A tryptophan stood out among the small polar and aliphatic side chains of the binding site, a patch of strands and loops on a filamentous hemagglutinin N-terminal domain-containing protein from Pseudomonadota. The binder was a 125-residue nanobody, numbered sequentially along its chain. All structures and binding outcomes described here were computed, not measured.

Target sequence: ADRAILNWETFNIGRQTTVDFDQQSNWALLNRVNDPSARPSQIQGQIKADGTVMLVNRNGVVFSGSSQVDVRNLVAAAASISDSQFR

Starting nanobody: EVQLLESGGGLVQPGGSLRLSCAASGRGASNYDLGWFRQAPGKGREFVATITSNGRVTYYGDSVKGRFTISRDNSKNTAYLQMNSLRAEDTAVYYCAAKPDLTDPDSSESLYDYWGQGTQVTVSS

Backbone model:
Amino acid sequence: ADRAILNWETFNIGRQTTVDFDQQSNWALLNRVNDPSARPSQIQGQIKADGTVMLVNRNGVVFSGSSQVDVRNLVAAAASISDSQFR
Amino acid sequence: EVQLLESGGGLVQPGGSLRLSCAASGRGASNYDLGWFRQAPGKGREFVATITSNGRVTYYGDSVKGRFTISRDNSKNTAYLQMNSLRAEDTAVYYCAAKPDLTDPDSSESLYDYWGQGTQVTVSS
């Protein structure tokens, strides 16, 4: 289907890494982070996708000055979201 | 225990292509992200690429993006690294590596629990 959820324990992207999400332009992917140590996600590298990328971490998402984002749509939130809310 | 077996290394001319394979076996192997690191003589180990266990996320080191493509065939628990437009600086021992799924899409080698023995790639005219 054109909507998917990935449940991450940790989600951090180092400065020298490009992360590419495999999706078509009308697809949406929810990256839901539930960090056992309650840390925010640190985004220092690059994110690429043809579609919508959501990154949700109730502890926050921090983009550094070295980060680059090349997606159709980005949603980054310090929130919780359930499966039914996304679908 | 996850065990990793690399294949496909060899000698190739600049501008050429090679495809590396990494077959993963052992208990729980299907739940691991599979990736590649490389080490040239006199250099530290450099991140190349990783693909998540479900195949939905790939990530690449800056030096190879646009030229290398990682994929996997989950029916065989095998990751493939398609290396195109090869250059002399791509000469290295390439190591397959595995880390737990859905932990940091990050290039740090400390995240990887299991390593192969390596396969030599030589790009020379």
């Amino acid at each position: 289907a054109d909507r998917a959820i990935l449940n991450w324990e940790t989600f951090n992207i180092g400065r020298q890494t490009t992360v590419d999400f495999d999706q078509q332009s009308n697809w949406a992917l929810l990256n839901r982070v539930n960090d056992p140590s309650a840390r925010p996600s640190q985004i220092q590298g690059q994110i690429k996708a043809d579609g919508t990328v959501m990154l949700v971490n109730r502890n926050g998402v921090v983009f550094s000055g070295s980060s680059q984002v090349d997606v159709r749509n980005l949603v980054a939130a310090a929130a919780s979201i359930s499966d039914s809310q996304f679908r | 225990e996850v065990q990793l077996l690399e294949s496909g290394g060899g000698l190739v001319q600049p501008g050429g292509s090679l495809r590396l394979s990494c077959a993963a076996s052992g208990r729980g192997a299907s739940n691991y992200d599979l990736g590649w690191f490389r080490q040239a003589p006199g250099k530290g180990r450099e991140f190349v690429a990783t693909i998540t266990s479900n195949g939905r996320v790939t990530y690449y080191g800056d030096s190879v993006k646009g030229r290398f493509t990682i994929s996997r065939d989950n029916s065989k628990n095998t990751a493939y690294l398609q290396m195109n437009s090869l250059r002399a600086e791509d000469t290295a021992v390439y190591y397959c590596a595995a880390k737990p799924d859905l932990t940091d899409p990050d290039s740090s080698e400390s995240l990887y629990d299991y390593w192969g023995q390596g396969t030599q790639v030589t790009v020379s005219s």

At the outset, the nanobody's CDR2 and adjoining framework lay along the target strand from T17 to F21, while CDR3 met the stretch from N7 to N12, including the tryptophan, W8. Each step made one or two replacements in the best design so far, called the reference.

## Step 1: P105L

P105L, in CDR3, made predicted binding stronger. Proline had rested against the target's W8, F11 and V19. Leucine kept these partners, reached I13 and formed backbone hydrogen bonds with N12 and G14, although the binder's S107 lost its bond to T17. Leucine probably helped by offering both a hydrophobic side chain and the backbone NH that proline lacks. This variant became the reference.

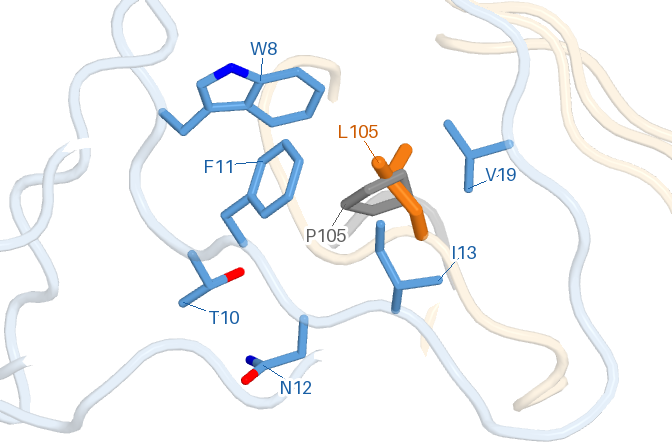
P105L with the old side chain in gray, the new one in orange and target residues, including W8, F11, I13 and V19, in blue. Dashes in these pictures mark polar contacts in a single prediction; some don't hold up in repeat predictions, and the text doesn't count them.

## Step 2: D104Y

With D104Y, also in CDR3, the predicted direction was sharply downward. Aspartate had hydrogen-bonded to the target's T10 and N12, and the tyrosine variant could not be placed reliably. A bulky ring presumably could not stand in for a compact carboxylate at this polar loop. The reference stood.

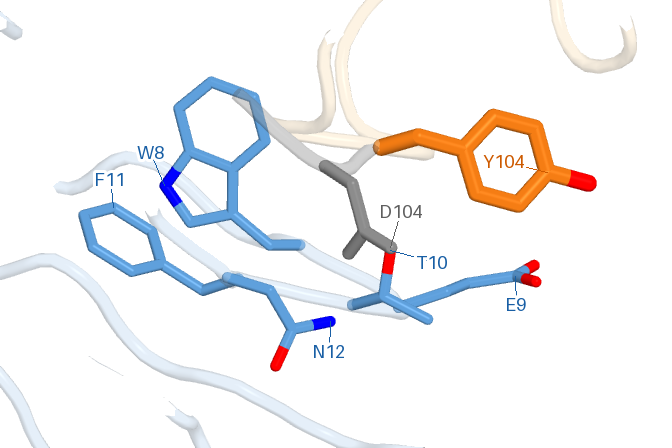
D104Y beside target residues T10, F11 and N12.

## Step 3: V57I and Y59R

The variant carrying V57I and Y59R, both in CDR2, was predicted to associate far less readily than the reference. Valine had touched the target's F21, and tyrosine had covered T17 and V19. No dependable complex emerged, and this step alone could not apportion the loss. The pair was discarded.

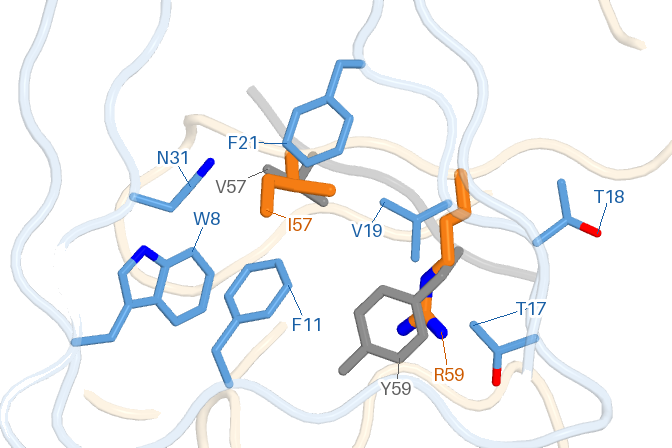
V57I and Y59R near target residues T17, V19 and F21.

## Step 4: V57I

For V57I alone, the model reported improved binding, and the replacement was kept. Longer by one carbon, isoleucine retained the target's F21 and reached W8, while the binder's L102 gained contact with L6. Fuller hydrophobic packing was the likely benefit. The result also implicated Y59R in the previous loss, perhaps because a charged, flexible chain made a poor cover for V19.

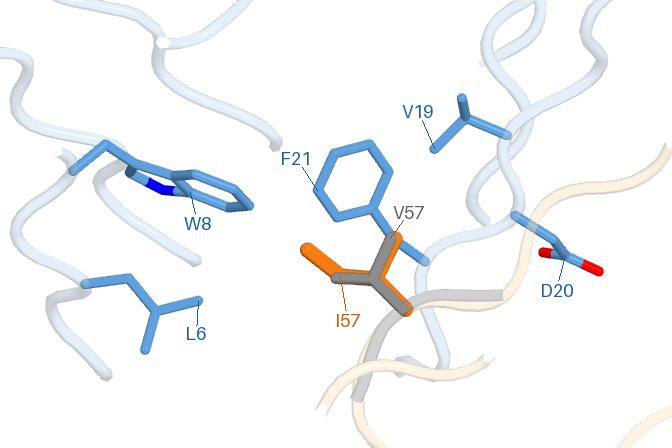
V57I with target residues L6, W8 and F21.

## Step 5: I57V and L105R

After I57V and L105R, modelled binding moved steeply downward, and neither was kept. Both original side chains had met the target's W8, and the variant found no convincing position. Since valine 57 had been tolerated earlier, arginine was the likelier cause, bringing a charge to the nonpolar cluster of W8, F11, I13 and V19.

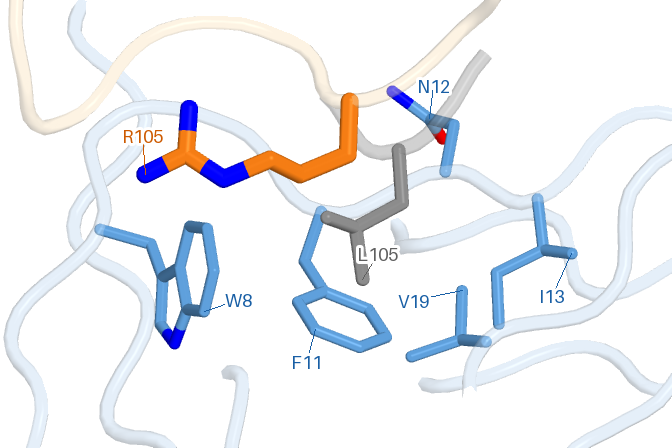
L105R among target residues W8, F11, I13 and V19.

## Step 6: D104A

D104A made predicted binding much weaker. Alanine only grazed the target's W8 and T10, and the aspartate's hydrogen bonds to T10, F11 and N12 vanished. Neighbouring binder residues rearranged their backbone bonds, and L105 lost I13. Because a small side chain also fared badly, bulk alone seemed insufficient to explain step 2. Aspartate stayed.

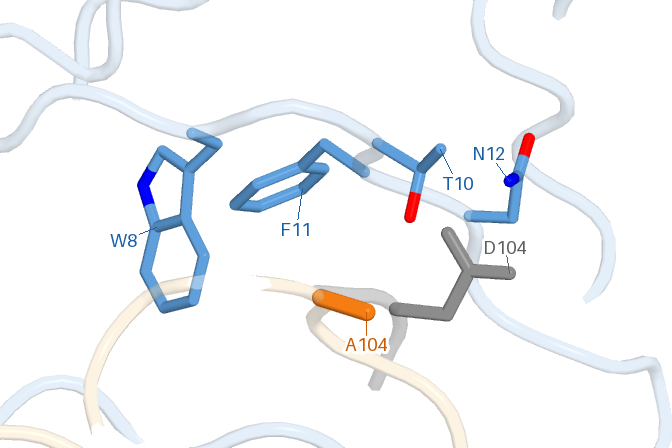
D104A with target residues W8, T10, F11 and N12.

## Step 7: T52I and T103I

For T52I in CDR2 together with T103I in CDR3, the predicted direction was upward, giving a new reference. Position 52 went from no lasting contact to brushing the target's L6. At 103, threonine had skimmed W8 and T10, whereas isoleucine packed against E9. Both replacements preserved a branched shape while adding nonpolar surface, but their contributions could not be separated.

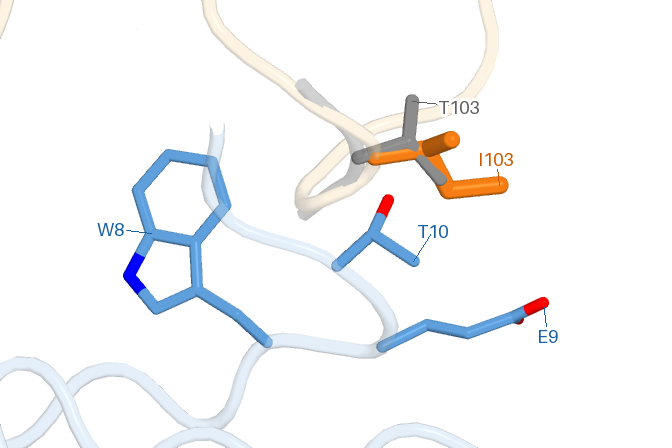
T103I beside target residues W8, E9 and T10.

## Step 8: L105F and D106Y

With L105F and D106Y in CDR3, the nanobody was expected to associate far less readily. Leucine had sat in the target's hydrophobic cluster, while aspartate had lightly touched N12 and G14. The variant's placement was uncertain. Two adjacent rings may have crowded the loop, though either alone could have been responsible. Both were dropped.

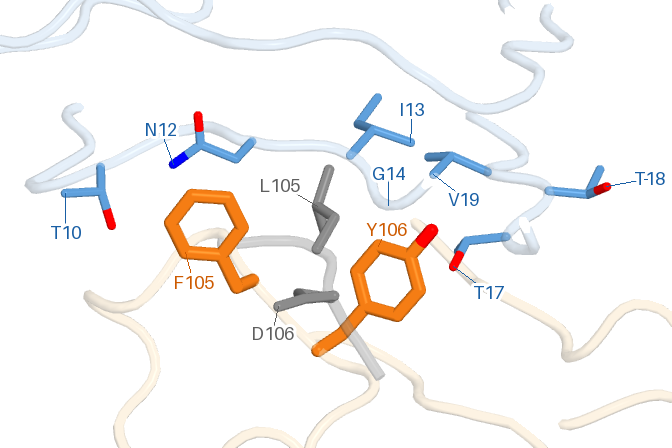
The L105F and D106Y variant laid onto the earlier design's pose, with target residues N12, I13, G14 and V19.

## Step 9: N54S and L102P

The model reported impaired binding for N54S in CDR2 with L102P in CDR3, so the reference stood. Position 54 only brushed the target's L6, before and after. Proline 102 kept W8 and the backbone bond to E9 but lost leucine's contact with L6. That shorter reach may have mattered, although the binder's I57 picked up L6 and L29, and neither replacement was tested alone.

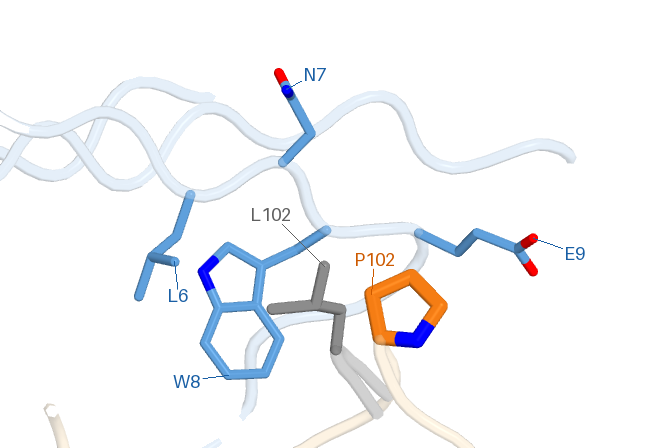
L102P alongside target residues L6, W8 and E9.

## Step 10: I57N and Y59H

After I57N and Y59H, computed binding fell far below the reference, and both were set aside. Isoleucine had lain against the target's W8 and F21, and tyrosine against T17 and V19. No credible arrangement was found for the variant. A polar amide and a smaller ring plausibly served this largely nonpolar surface less well, in unknown proportions.

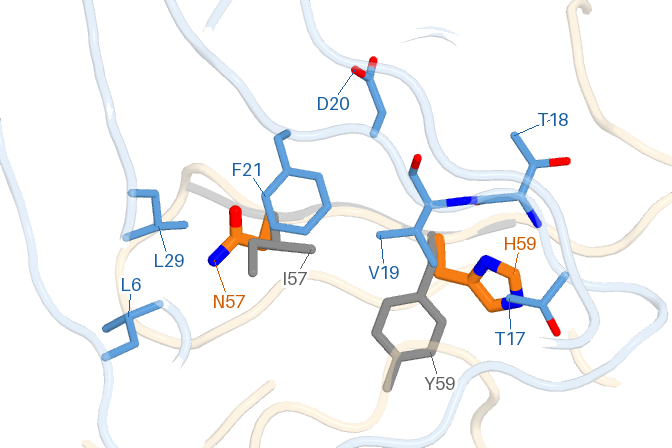
The I57N and Y59H variant laid onto the earlier design's pose, with target residues T17, V19 and F21.

## Step 11: G55I and L102V

G55I in CDR2 with L102V in CDR3 made predicted binding much weaker. Glycine had just reached the target's D22, and leucine had spanned L6 and W8. The new complex could not be modelled with confidence. Isoleucine may have strained a turn suited to glycine, or valine may have been too short. Neither was retained.

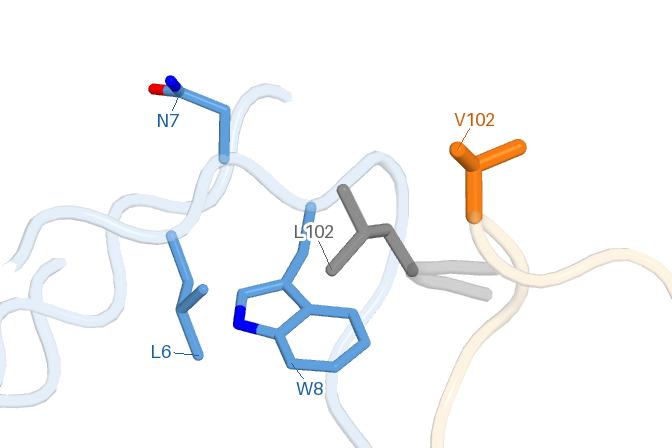
L102V near target residues L6, N7 and W8.

## Step 12: D104Y

When D104Y was tried on the current reference, the predicted direction was sharply downward. This time tyrosine could be placed, leaning on the target's T10, but it reproduced none of the aspartate's hydrogen bonds to T10 and N12. Nearby backbone bonds shifted much as they had with alanine, suggesting that the carboxylate helped to position CDR3. Aspartate was retained.

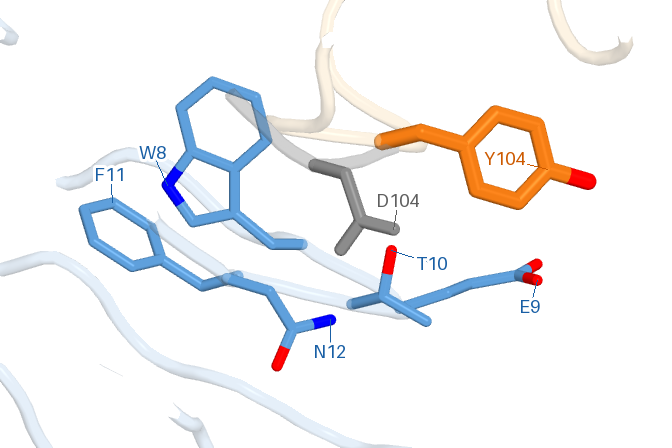
D104Y with target residues E9, T10 and N12.

## Step 13: I52L and D106G

The variant with I52L and D106G was predicted to associate less readily and was not kept. Leucine 52 met the target's W8, where isoleucine had only skimmed L6, while the binder's I57 lost W8, hinting at competition for the ring. Glycine 106 gave up faint contacts with N12 and G14, and neighbouring L105 lost its backbone bond to N12. Either change could have contributed.

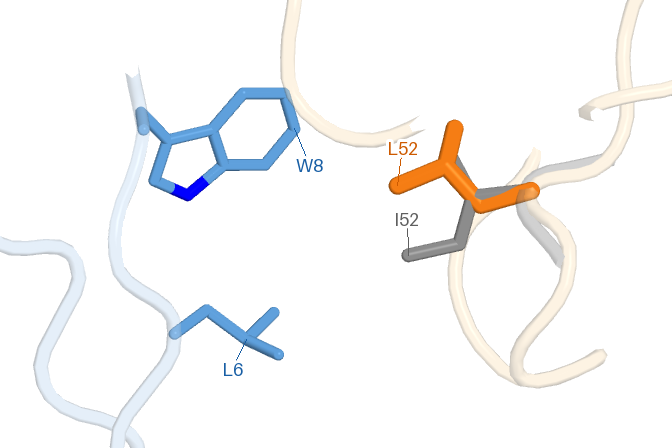
I52L beside target residues L6 and W8.

## Step 14: L105P

For the reversion L105P, the model reported severely impaired binding. Proline touched the same target residues as leucine, I13 included, but lacked the backbone bond to N12, and the binder's D62 lost its hold on Q16. Leucine's advantage therefore seemed to lie in backbone freedom or quality of fit more than in extra packing partners. Leucine remained.

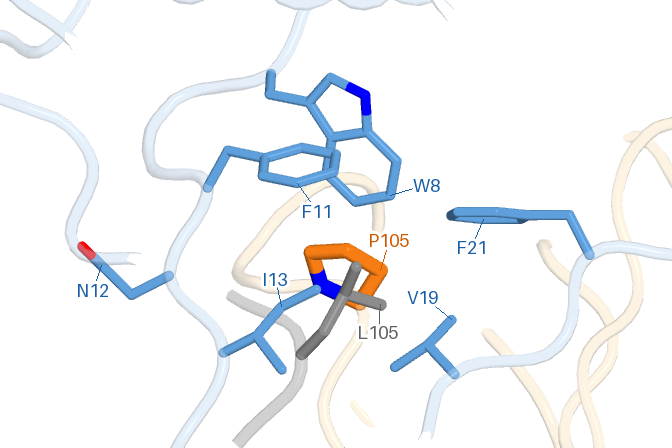
L105P among target residues W8, F11, N12 and I13.

## Step 15: D104I

After D104I, modelled binding moved steeply downward, leaving the reference unchanged. Isoleucine had no polar group to replace the aspartate's bonds to the target's T10 and N12, and no trustworthy complex was obtained. Small, aromatic and branched substitutes had now all fared badly, which pointed to the carboxylate itself.

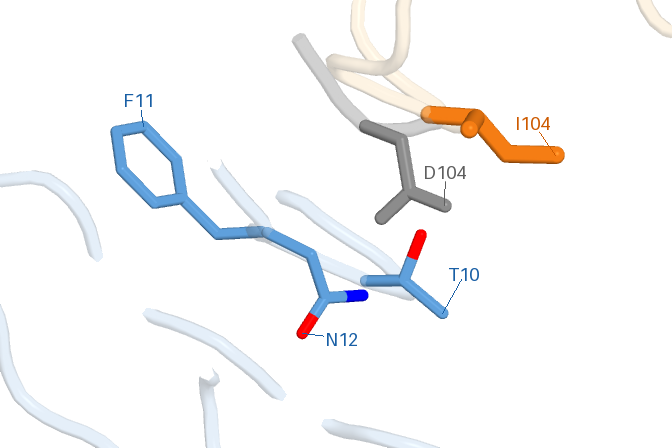
D104I near target residues T10, F11 and N12.

## Step 16: A29V and D106G

A29V in CDR1 with D106G made predicted binding stronger, and both were carried forward. Neither new residue held a lasting contact with the target. Elsewhere, the binder's I57 gained L29, L102 gained N7, and I103 formed a backbone bond with T10 as D104 lost its bonds there. The contacts did not clearly explain the gain, which may have come from a shift in loop shape.

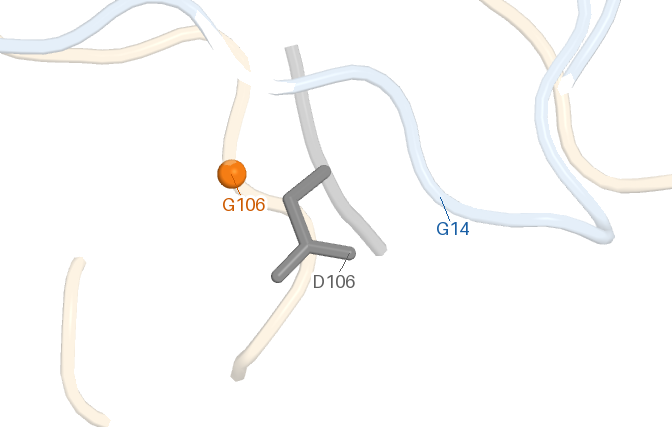
D106G beside target residue G14.

## Step 17: K99I

For K99I, in CDR3, the predicted direction was sharply downward. Lysine had made no persistent contact with the target, yet the variant could not be positioned with any certainty. Contacts offered no explanation, although lysine may have supported the loop's conformation. It was left in place.

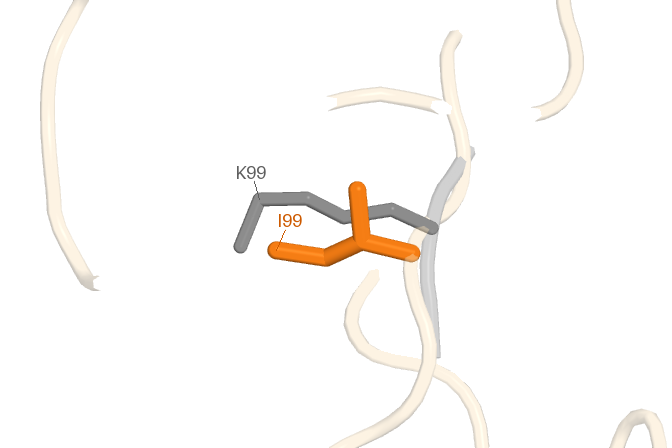
K99I, with no target residue close enough to be drawn.

## Step 18: I103Y

The I103Y variant was predicted to associate far less readily and was not adopted. Tyrosine preserved isoleucine's packing on the target's E9 and its backbone bonds with T10, and the binder's D104 even regained hydrogen bonds. The binder's R56 lost a salt bridge to D2, but these changes did not readily account for so large a fall.

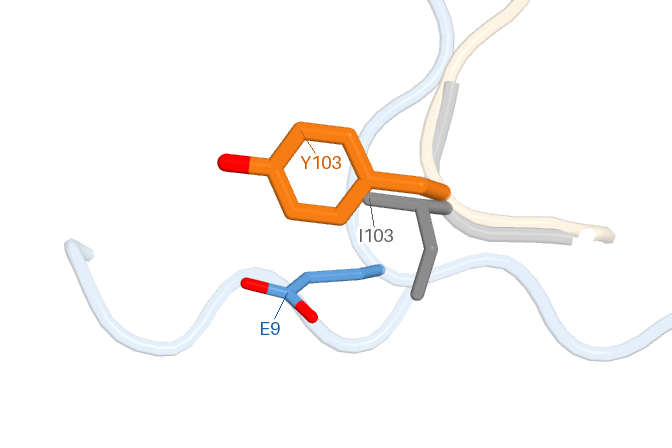
I103Y beside target residue E9.

## What the predictions favored

The best design came from step 16 and carried A29V, T52I, V57I, T103I, P105L and D106G. Its interface was modelled confidently, and its predicted binding was far better than that of the starting nanobody.

Final nanobody: EVQLLESGGGLVQPGGSLRLSCAASGRGVSNYDLGWFRQAPGKGREFVATIISNGRITYYGDSVKGRFTISRDNSKNTAYLQMNSLRAEDTAVYYCAAKPDLIDLGSSESLYDYWGQGTQVTVSS

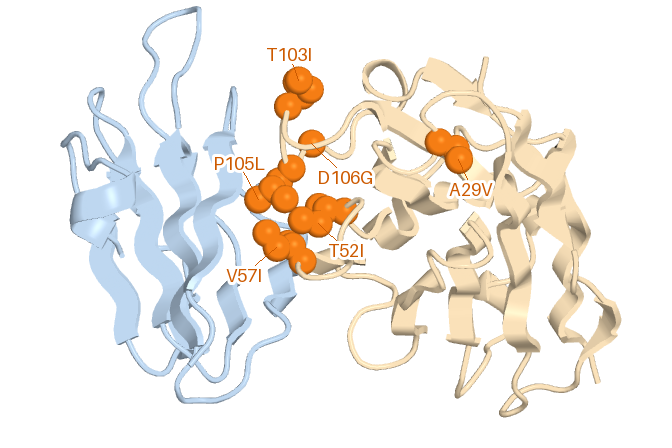
The whole final complex, with the target in pale blue, the binder in pale orange and side chains differing from the start as orange spheres.

The predictions favored aliphatic side chains gathered around the target's W8: binder I57 also reaching F21 and L29, L102 reaching L6 and N7, and L105 reaching F11 and I13. Binder Y59 covered T17 and V19, and isoleucine suited position 103 better than tyrosine. Backbone hydrogen bonds framed this packing, joining binder R56, T58, Y60 and D62 to target D22, D20, T18 and Q16, and binder L102 and I103 to E9 and T10. The charge of R56 paired with the target's D2.

The predictions also favored keeping the binder's D104 and K99, although neither figured among the final design's main contacts. They argued against proline at 105, nonpolar or aromatic residues at 104 and, less directly, arginine at 59 or 105. Polar residues at 57, shorter ones at 102 and rings at 105 and 106 appeared only in losing pairs, and so warranted caution without being individually ruled out.